Client: My target is a Rap1a/Tai family immunity protein from Rhizobium: MKRAILVSCAVLAASYANAMDAKELAGFCEKDISYAGAYISGFLDTWHENELAMVIVKNEVKEERAVKTIRQFVVGKFCIPPKANVALGIRVACDWVETHPEMGDIRASRAIFNAYNAAWPCIFDQ

My starting design is a 65-residue minibinder: MDFFKNSPLYSEEDYKDFLKLYKKYGFSPELLAILVDAYKKGKDMFGDEFPFKTAEEFTDYIFEN

In silico complex, binder last:
Amino acid sequence: MKRAILVSCAVLAASYANAMDAKELAGFCEKDISYAGAYISGFLDTWHENELAMVIVKNEVKEERAVKTIRQFVVGKFCIPPKANVALGIRVACDWVETHPEMGDIRASRAIFNAYNAAWPCIFDQ
Amino acid sequence: MDFFKNSPLYSEEDYKDFLKLYKKYGFSPELLAILVDAYKKGKDMFGDEFPFKTAEEFTDYIFEN
Repeated sequence: MKRAILVSCAVLAASYANAMDAKELAGFCEKDISYAGAYISGFLDTWHENELAMVIVKNEVKEERAVKTIRQFVVGKFCIPPKANVALGIRVACDWVETHPEMGDIRASRAIFNAYNAAWPCIFDQ
Repeated sequence: MDFFKNSPLYSEEDYKDFLKLYKKYGFSPELLAILVDAYKKGKDMFGDEFPFKTAEEFTDYIFEN
């Protein structure tokens, strides 16, 4: 019994950690904003760490075009303004997933990228 | 390169990618980790839409434009 329960918990944990889709996130935004907020805050924490990694990239990679390309894959195509806070990030992500039900099958993390790309496009290329 | 070999964060396949990129580009371990991690994240996030089949191909795209 205990071994079967542990195996089931491991399978469920792996399934749970494997993929949340945008439809599931939208559901949490509506019915359990604390859970949606925790997920989106985790995305933003990872994003902050990825921005710090760009310091290493900028120190070692001299070609600015290569740095910009690496940034797009490491961080994304969005630039969150310094005055934005986590609550605004949650609202932007939740609004996007709630207004794009046709994209409900994509990963939640991809939906958050799309939301932030739309809300905060980078303007450093002009 | 030895700290990649026994790291719980990286597989044997990752280690082979690190060695290959190190031989080709001579980047620091930190930059190699950033590039390999970015490749793995992109592959995981985009699945079959991700156009690069290996970390080397991904890195070549970035630097061979």

Where does it sit?

Consultant: On a mostly helical, largely nonpolar surface. The binder's second helix lays Leu31, Ile34 and Leu35 across target Ala53, Ile56, Val57, Val61 and Ile70, and its third helix covers target Ala66, Ile70 and Phe73. Binder Ser28 hydrogen-bonds to target Glu60, and binder Asp44 pairs with target Arg107. The structures and outcomes are all predictions, with no measurements behind them.

Client: What about tyrosine in place of binder Phe46, which rests on target Arg110?

Consultant: The mutant ranks about level with the starting design, which remains the parent, our best design so far. Tyr46 only grazes target Phe73 and Arg110, and binder Lys41 leaves target Phe113, apparently at little cost.

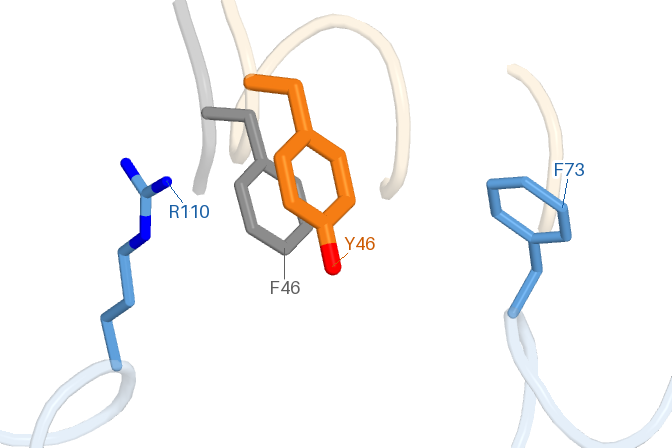
Tyrosine in place of Phe46, with the old side chain gray, the new one orange, and target Phe73 and Arg110 blue. Throughout, dashed lines are the polar contacts of just the one model drawn; the description keeps to bonds found in a majority of the models.

Client: And isoleucine in place of Phe27, with methionine in place of Ile34?

Consultant: Loop residue Phe27 brushes target Glu60, while Ile34 lies against target Ala53, Ile56 and Val57. This mutant ranks far lower, with no reliable pose. Methionine may fit that patch poorly, but either mutation could be responsible.

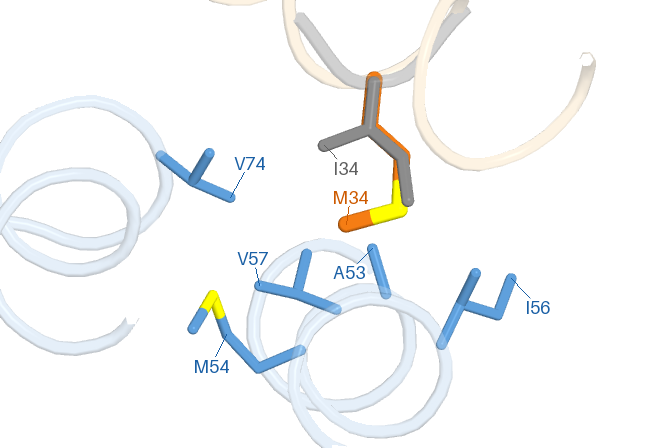
Methionine in place of Ile34, overlaid on the parent's pose beside target Ala53, Ile56 and Val57.

Client: In the third helix, Phe58 meets target Phe73. How does tyrosine in place of Phe58 fare?

Consultant: It ranks far lower, and its placement becomes uncertain. The only addition is a hydroxyl, which may lack room or a polar partner here.

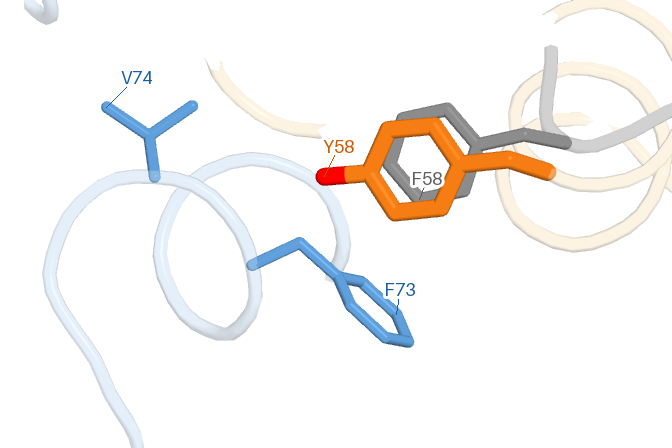
Tyrosine in place of Phe58, near target Phe73 and Val74.

Client: What of histidine in place of Met45, with isoleucine in place of Asn65?

Consultant: Met45, in the second helix, lies on target Arg110 and Phe113; terminal Asn65 has no lasting contact. The pair ranks lower. His45 keeps target Phe113 and makes a backbone hydrogen bond to target Arg110, while Ile65 stays free. Binder Phe46 trades target Arg110 for Phe73, and binder Lys41 loses target Phe113. Flexible methionine may suit this surface better, though its role isn't isolated.

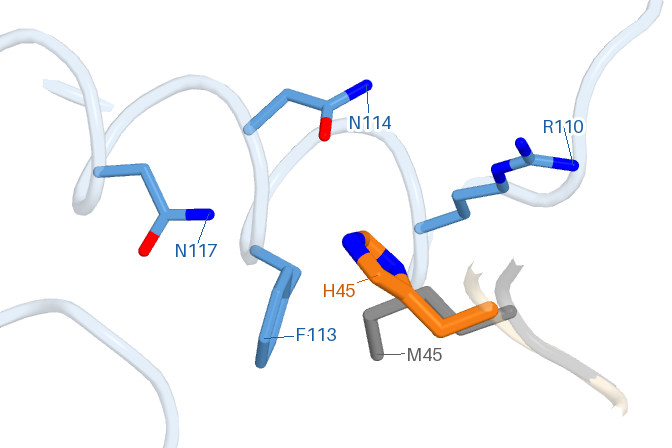
Histidine in place of Met45, near target Arg110 and Phe113, with the parent overlaid on the new pose.

Client: Suppose we put arginine in place of Phe27, which skims target Glu60?

Consultant: That ranks far lower, leaving no trustworthy pose. A nearby opposite charge is evidently not enough; perhaps the ring supports the binder's own loop.

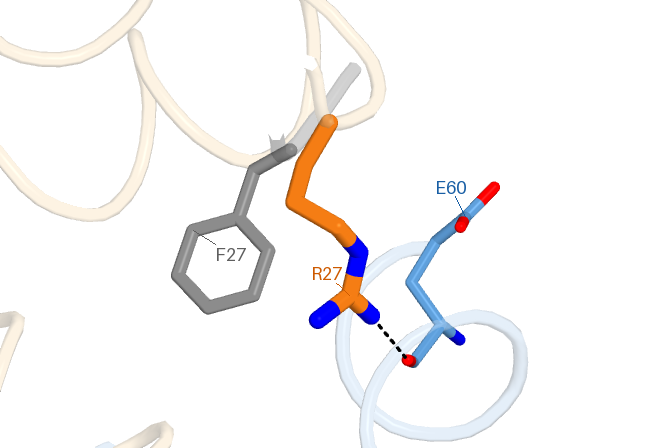
Arginine in place of Phe27, beside target Glu60.

Client: And asparagine in place of Gly42, a second-helix residue without a stable target contact?

Consultant: This one ranks higher and becomes the parent. Asn42 rests against target Phe73 and hydrogen-bonds to its backbone. Binder Lys41 also gains a bond to that backbone, while losing target Phe113. The amide probably helps by satisfying an exposed backbone group that glycine cannot reach.

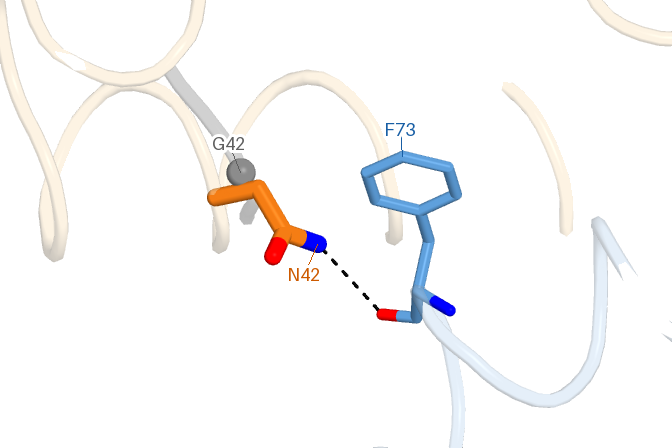
Asparagine in place of Gly42, beside target Phe73.

Client: What about tryptophan in place of Glu12 and methionine in place of Tyr15? Neither first-helix position engages the target.

Consultant: The rank hardly moves, so the parent stays. Neither new residue holds a contact, and a new salt bridge from binder Glu64 to target Arg65 brings no evident benefit.

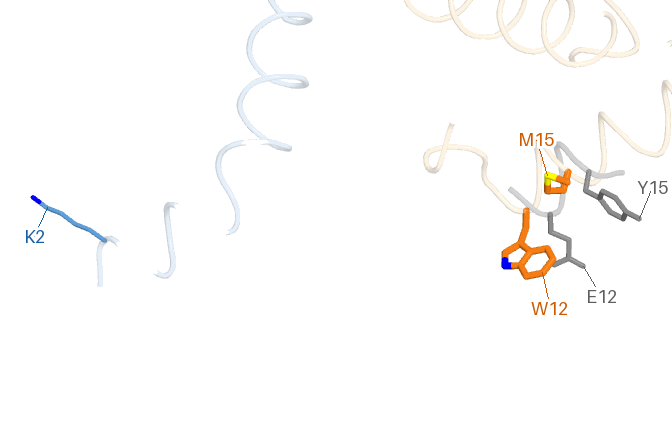
Tryptophan in place of Glu12 and methionine in place of Tyr15, with target Lys2.

Client: How about asparagine in place of Glu30, with tyrosine in place of Leu31?

Consultant: Early in the second helix, Glu30 touches target Ile56, and Leu31 nestles among target Val57, Glu60 and Val61. The mutant ranks far lower and cannot be placed with confidence. Tyrosine may be too bulky for leucine's niche, although Asn30 could contribute.

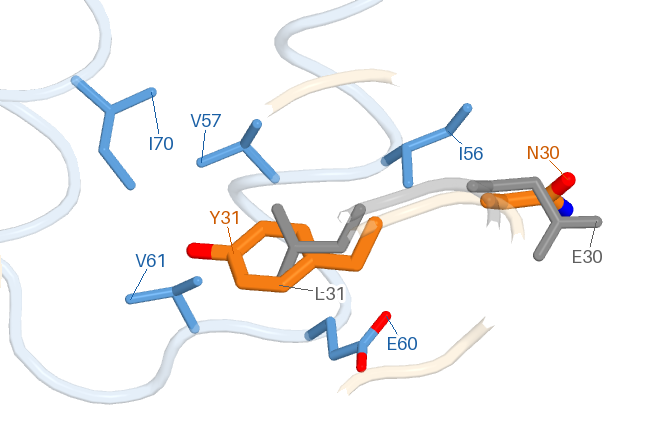
Asparagine in place of Glu30 and tyrosine in place of Leu31, overlaid on the parent's pose near target Ile56, Val57, Glu60 and Val61.

Client: And glutamate in place of Phe27, with tryptophan in place of Asn42?

Consultant: Phe27 lightly touches target Glu60, and Asn42 bonds to the backbone of target Phe73. Together the mutations rank far lower, with no dependable pose. Charge repulsion, a disturbed loop or crowding by tryptophan could each explain it.

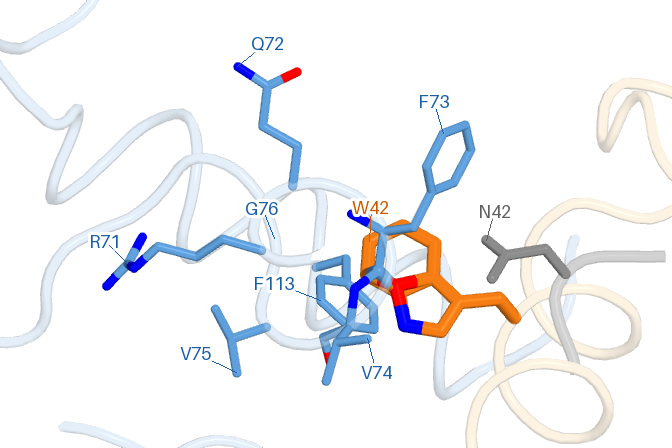
Tryptophan in place of Asn42, near target Phe73, Val74 and Phe113.

Client: What happens with histidine in place of Phe46 and leucine in place of Tyr61?

Consultant: In this parent, Phe46 contacts target Arg110 and Phe113, while third-helix Tyr61 grazes target Thr69 and Phe73. The mutant ranks about the same. Both positions disengage, and binder Glu49 loses its salt bridge to target Arg110. Binder Ala38 settles onto target Phe73, which may compensate.

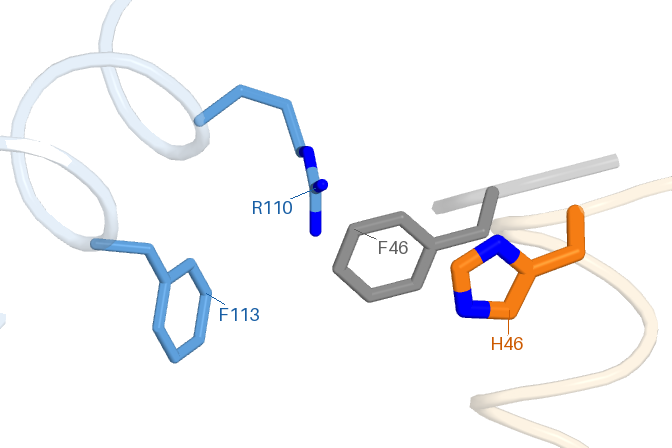
Histidine in place of Phe46, near target Arg110 and Phe113.

Client: And glutamine in place of Ala38, which just reaches target Phe73 and Val74 from the second helix?

Consultant: It ranks lower. Gln38 presses on target Val74, but binder Leu35 loses target Ile70. The longer side chain may prop the helix away from its neighboring contact.

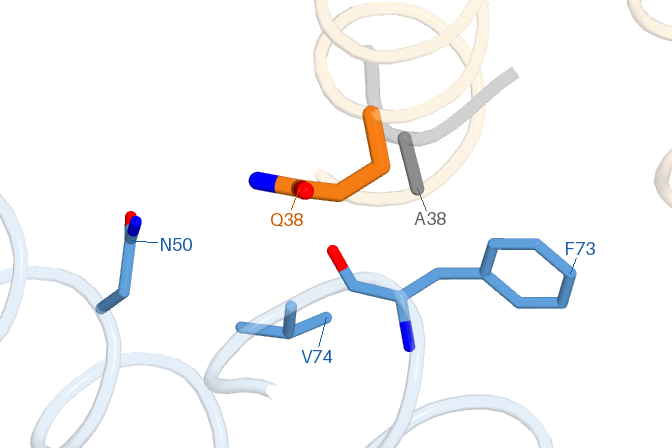
Glutamine in place of Ala38, near target Asn50, Phe73 and Val74.

Client: What about asparagine in place of Ile62 and histidine in place of Phe63?

Consultant: In the third helix, Ile62 covers target Ala66 and Ile70, and Phe63 covers target Val61 and Ala66. This pair ranks far lower, and no clear pose emerges. More polar side chains probably match that greasy patch poorly, though their effects can't be separated.

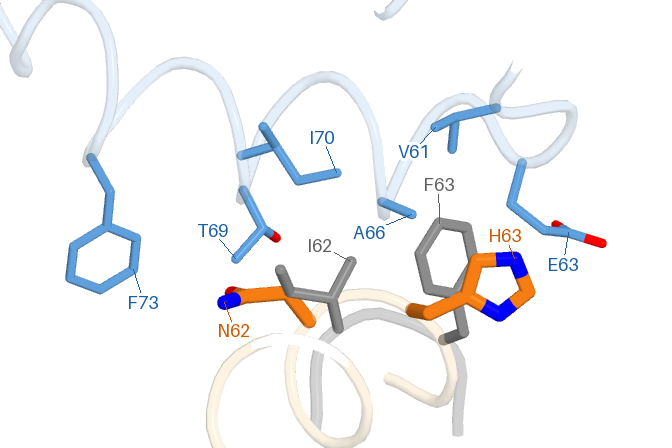
Asparagine in place of Ile62 and histidine in place of Phe63, near target Val61, Ala66 and Ile70.

Client: And isoleucine in place of Glu12, which has no regular partner on the target?

Consultant: The rank is essentially unchanged. Ile12 finds no partner either, which likely explains it.

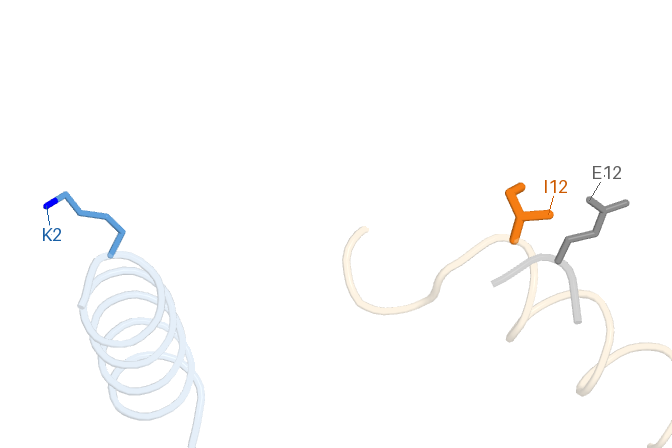
Isoleucine in place of Glu12, with target Lys2.

Client: Suppose we put aspartate in place of that same Glu12, and lysine in place of Leu35, which sits on target Ile70?

Consultant: The mutant ranks far lower, without a credible pose. Burying a charge against target Ile70 is the likelier cause, since binder position 12 tolerates other mutations, but that remains an inference.

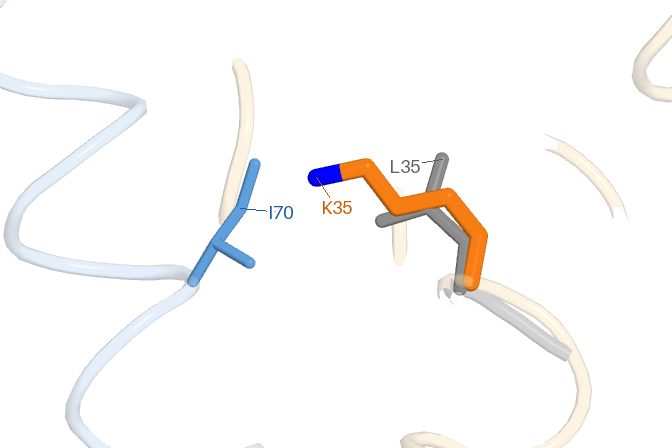
Lysine in place of Leu35, overlaid on the parent's pose beside target Ile70.

Client: How about valine in place of Glu30, against target Ile56?

Consultant: It ranks alongside the parent. Val30 keeps that contact, suggesting that the acidic group is dispensable.

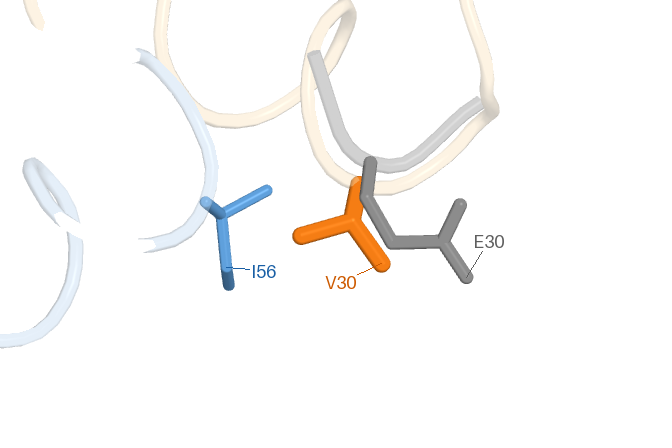
Valine in place of Glu30, beside target Ile56.

Client: And methionine in place of Lys41, with tyrosine in place of Phe46?

Consultant: From the second helix, Lys41 hydrogen-bonds to the backbone of target Phe73 and Val74, while Phe46 lies on target Arg110 and Phe113. The mutant ranks higher, making it the new parent. The pose shifts: Met41 lies against target Tyr16 and Val74, and Tyr46 against target Arg110. Methionine plausibly suits those hydrophobic neighbors. Tyr46 alone is neutral in the starting design, but here the mutations may cooperate.

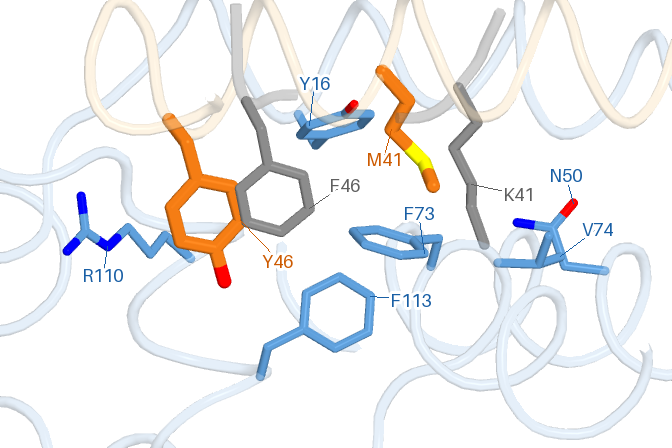
Methionine in place of Lys41 and tyrosine in place of Phe46, near target Tyr16, Val74 and Arg110.

Client: What of asparagine in place of Ser7, in a loop, and isoleucine in place of Leu21, in the first helix? Neither holds onto the target.

Consultant: There is no real change in rank. Both replacements also stay out of the interface, presumably the reason.

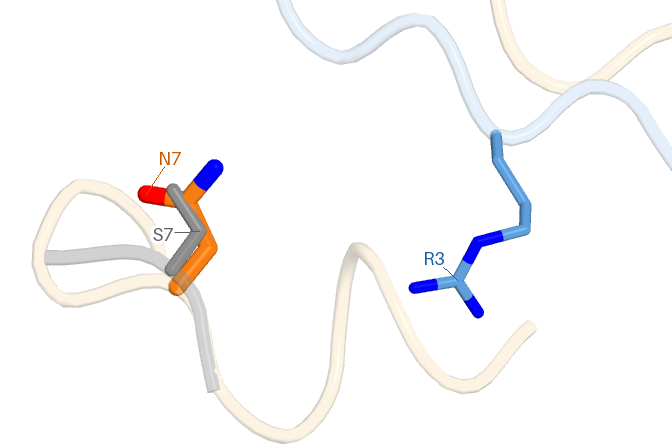
Asparagine in place of Ser7, with target Arg3.

Client: And glutamate in place of Asp2, with lysine in place of Glu30?

Consultant: Loop residue Asp2 has no persistent contact, and Glu30 rests on target Ile56. Mutant and parent rank about equally. Glu2 stays free and Lys30 still touches target Ile56, so charge seems to matter little there.

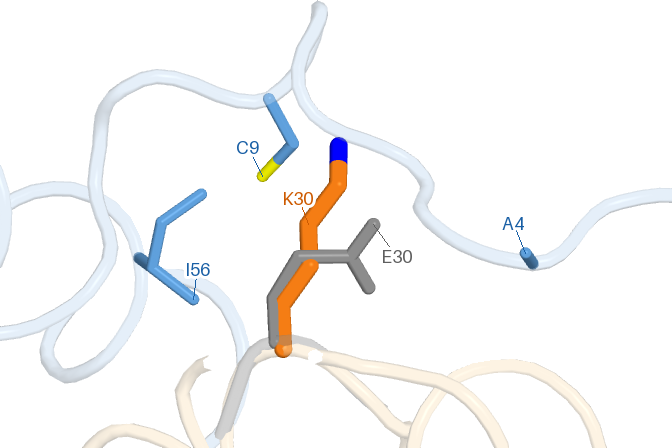
Lysine in place of Glu30, near target Ala4, Cys9 and Ile56.

Client: Which design is best overall?

Consultant: The one with asparagine in place of Gly42, methionine in place of Lys41 and tyrosine in place of Phe46. It ranks far higher than the start, with a confidently predicted interface: MDFFKNSPLYSEEDYKDFLKLYKKYGFSPELLAILVDAYKMNKDMYGDEFPFKTAEEFTDYIFEN

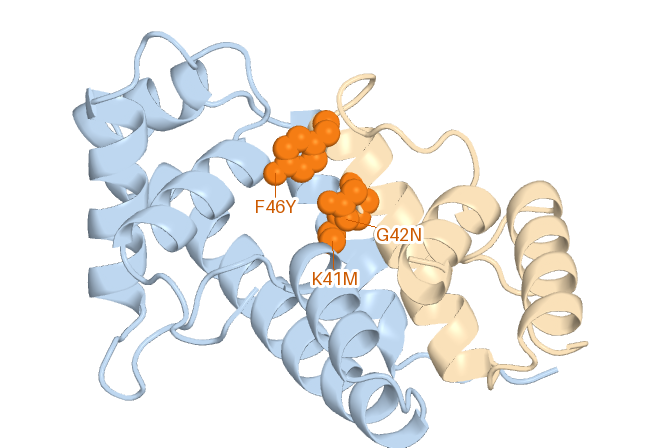
The final complex, with the target pale blue, the binder pale orange and side chains that differ from the start as orange spheres.

Client: So what does this target want from a binder?

Consultant: The predictions favor a closely fitted hydrophobic face. That means aliphatic binder Leu31, Ile34, Leu35 and Ile62 over the target's stretch from Ala53 to Ile70, with binder Phe63 alongside and binder Phe50 and Phe58 on target Phe73. Much of that evidence comes from paired mutations.

They also favor an amide at binder position 42 for the backbone of target Phe73 and, less certainly, methionines at binder positions 41 and 45. Binder Ser28, Asp44 and Glu49 supply polar links to target Glu60, Arg107 and Arg110, respectively. Binder positions 12, 30 and 46 accept some variety.

On the binder, the predictions argue against making the hydrophobic face more polar, even by a hydroxyl on Phe58, against glutamine in place of little Ala38, and against replacing Phe27, however slight its contact with the target looks.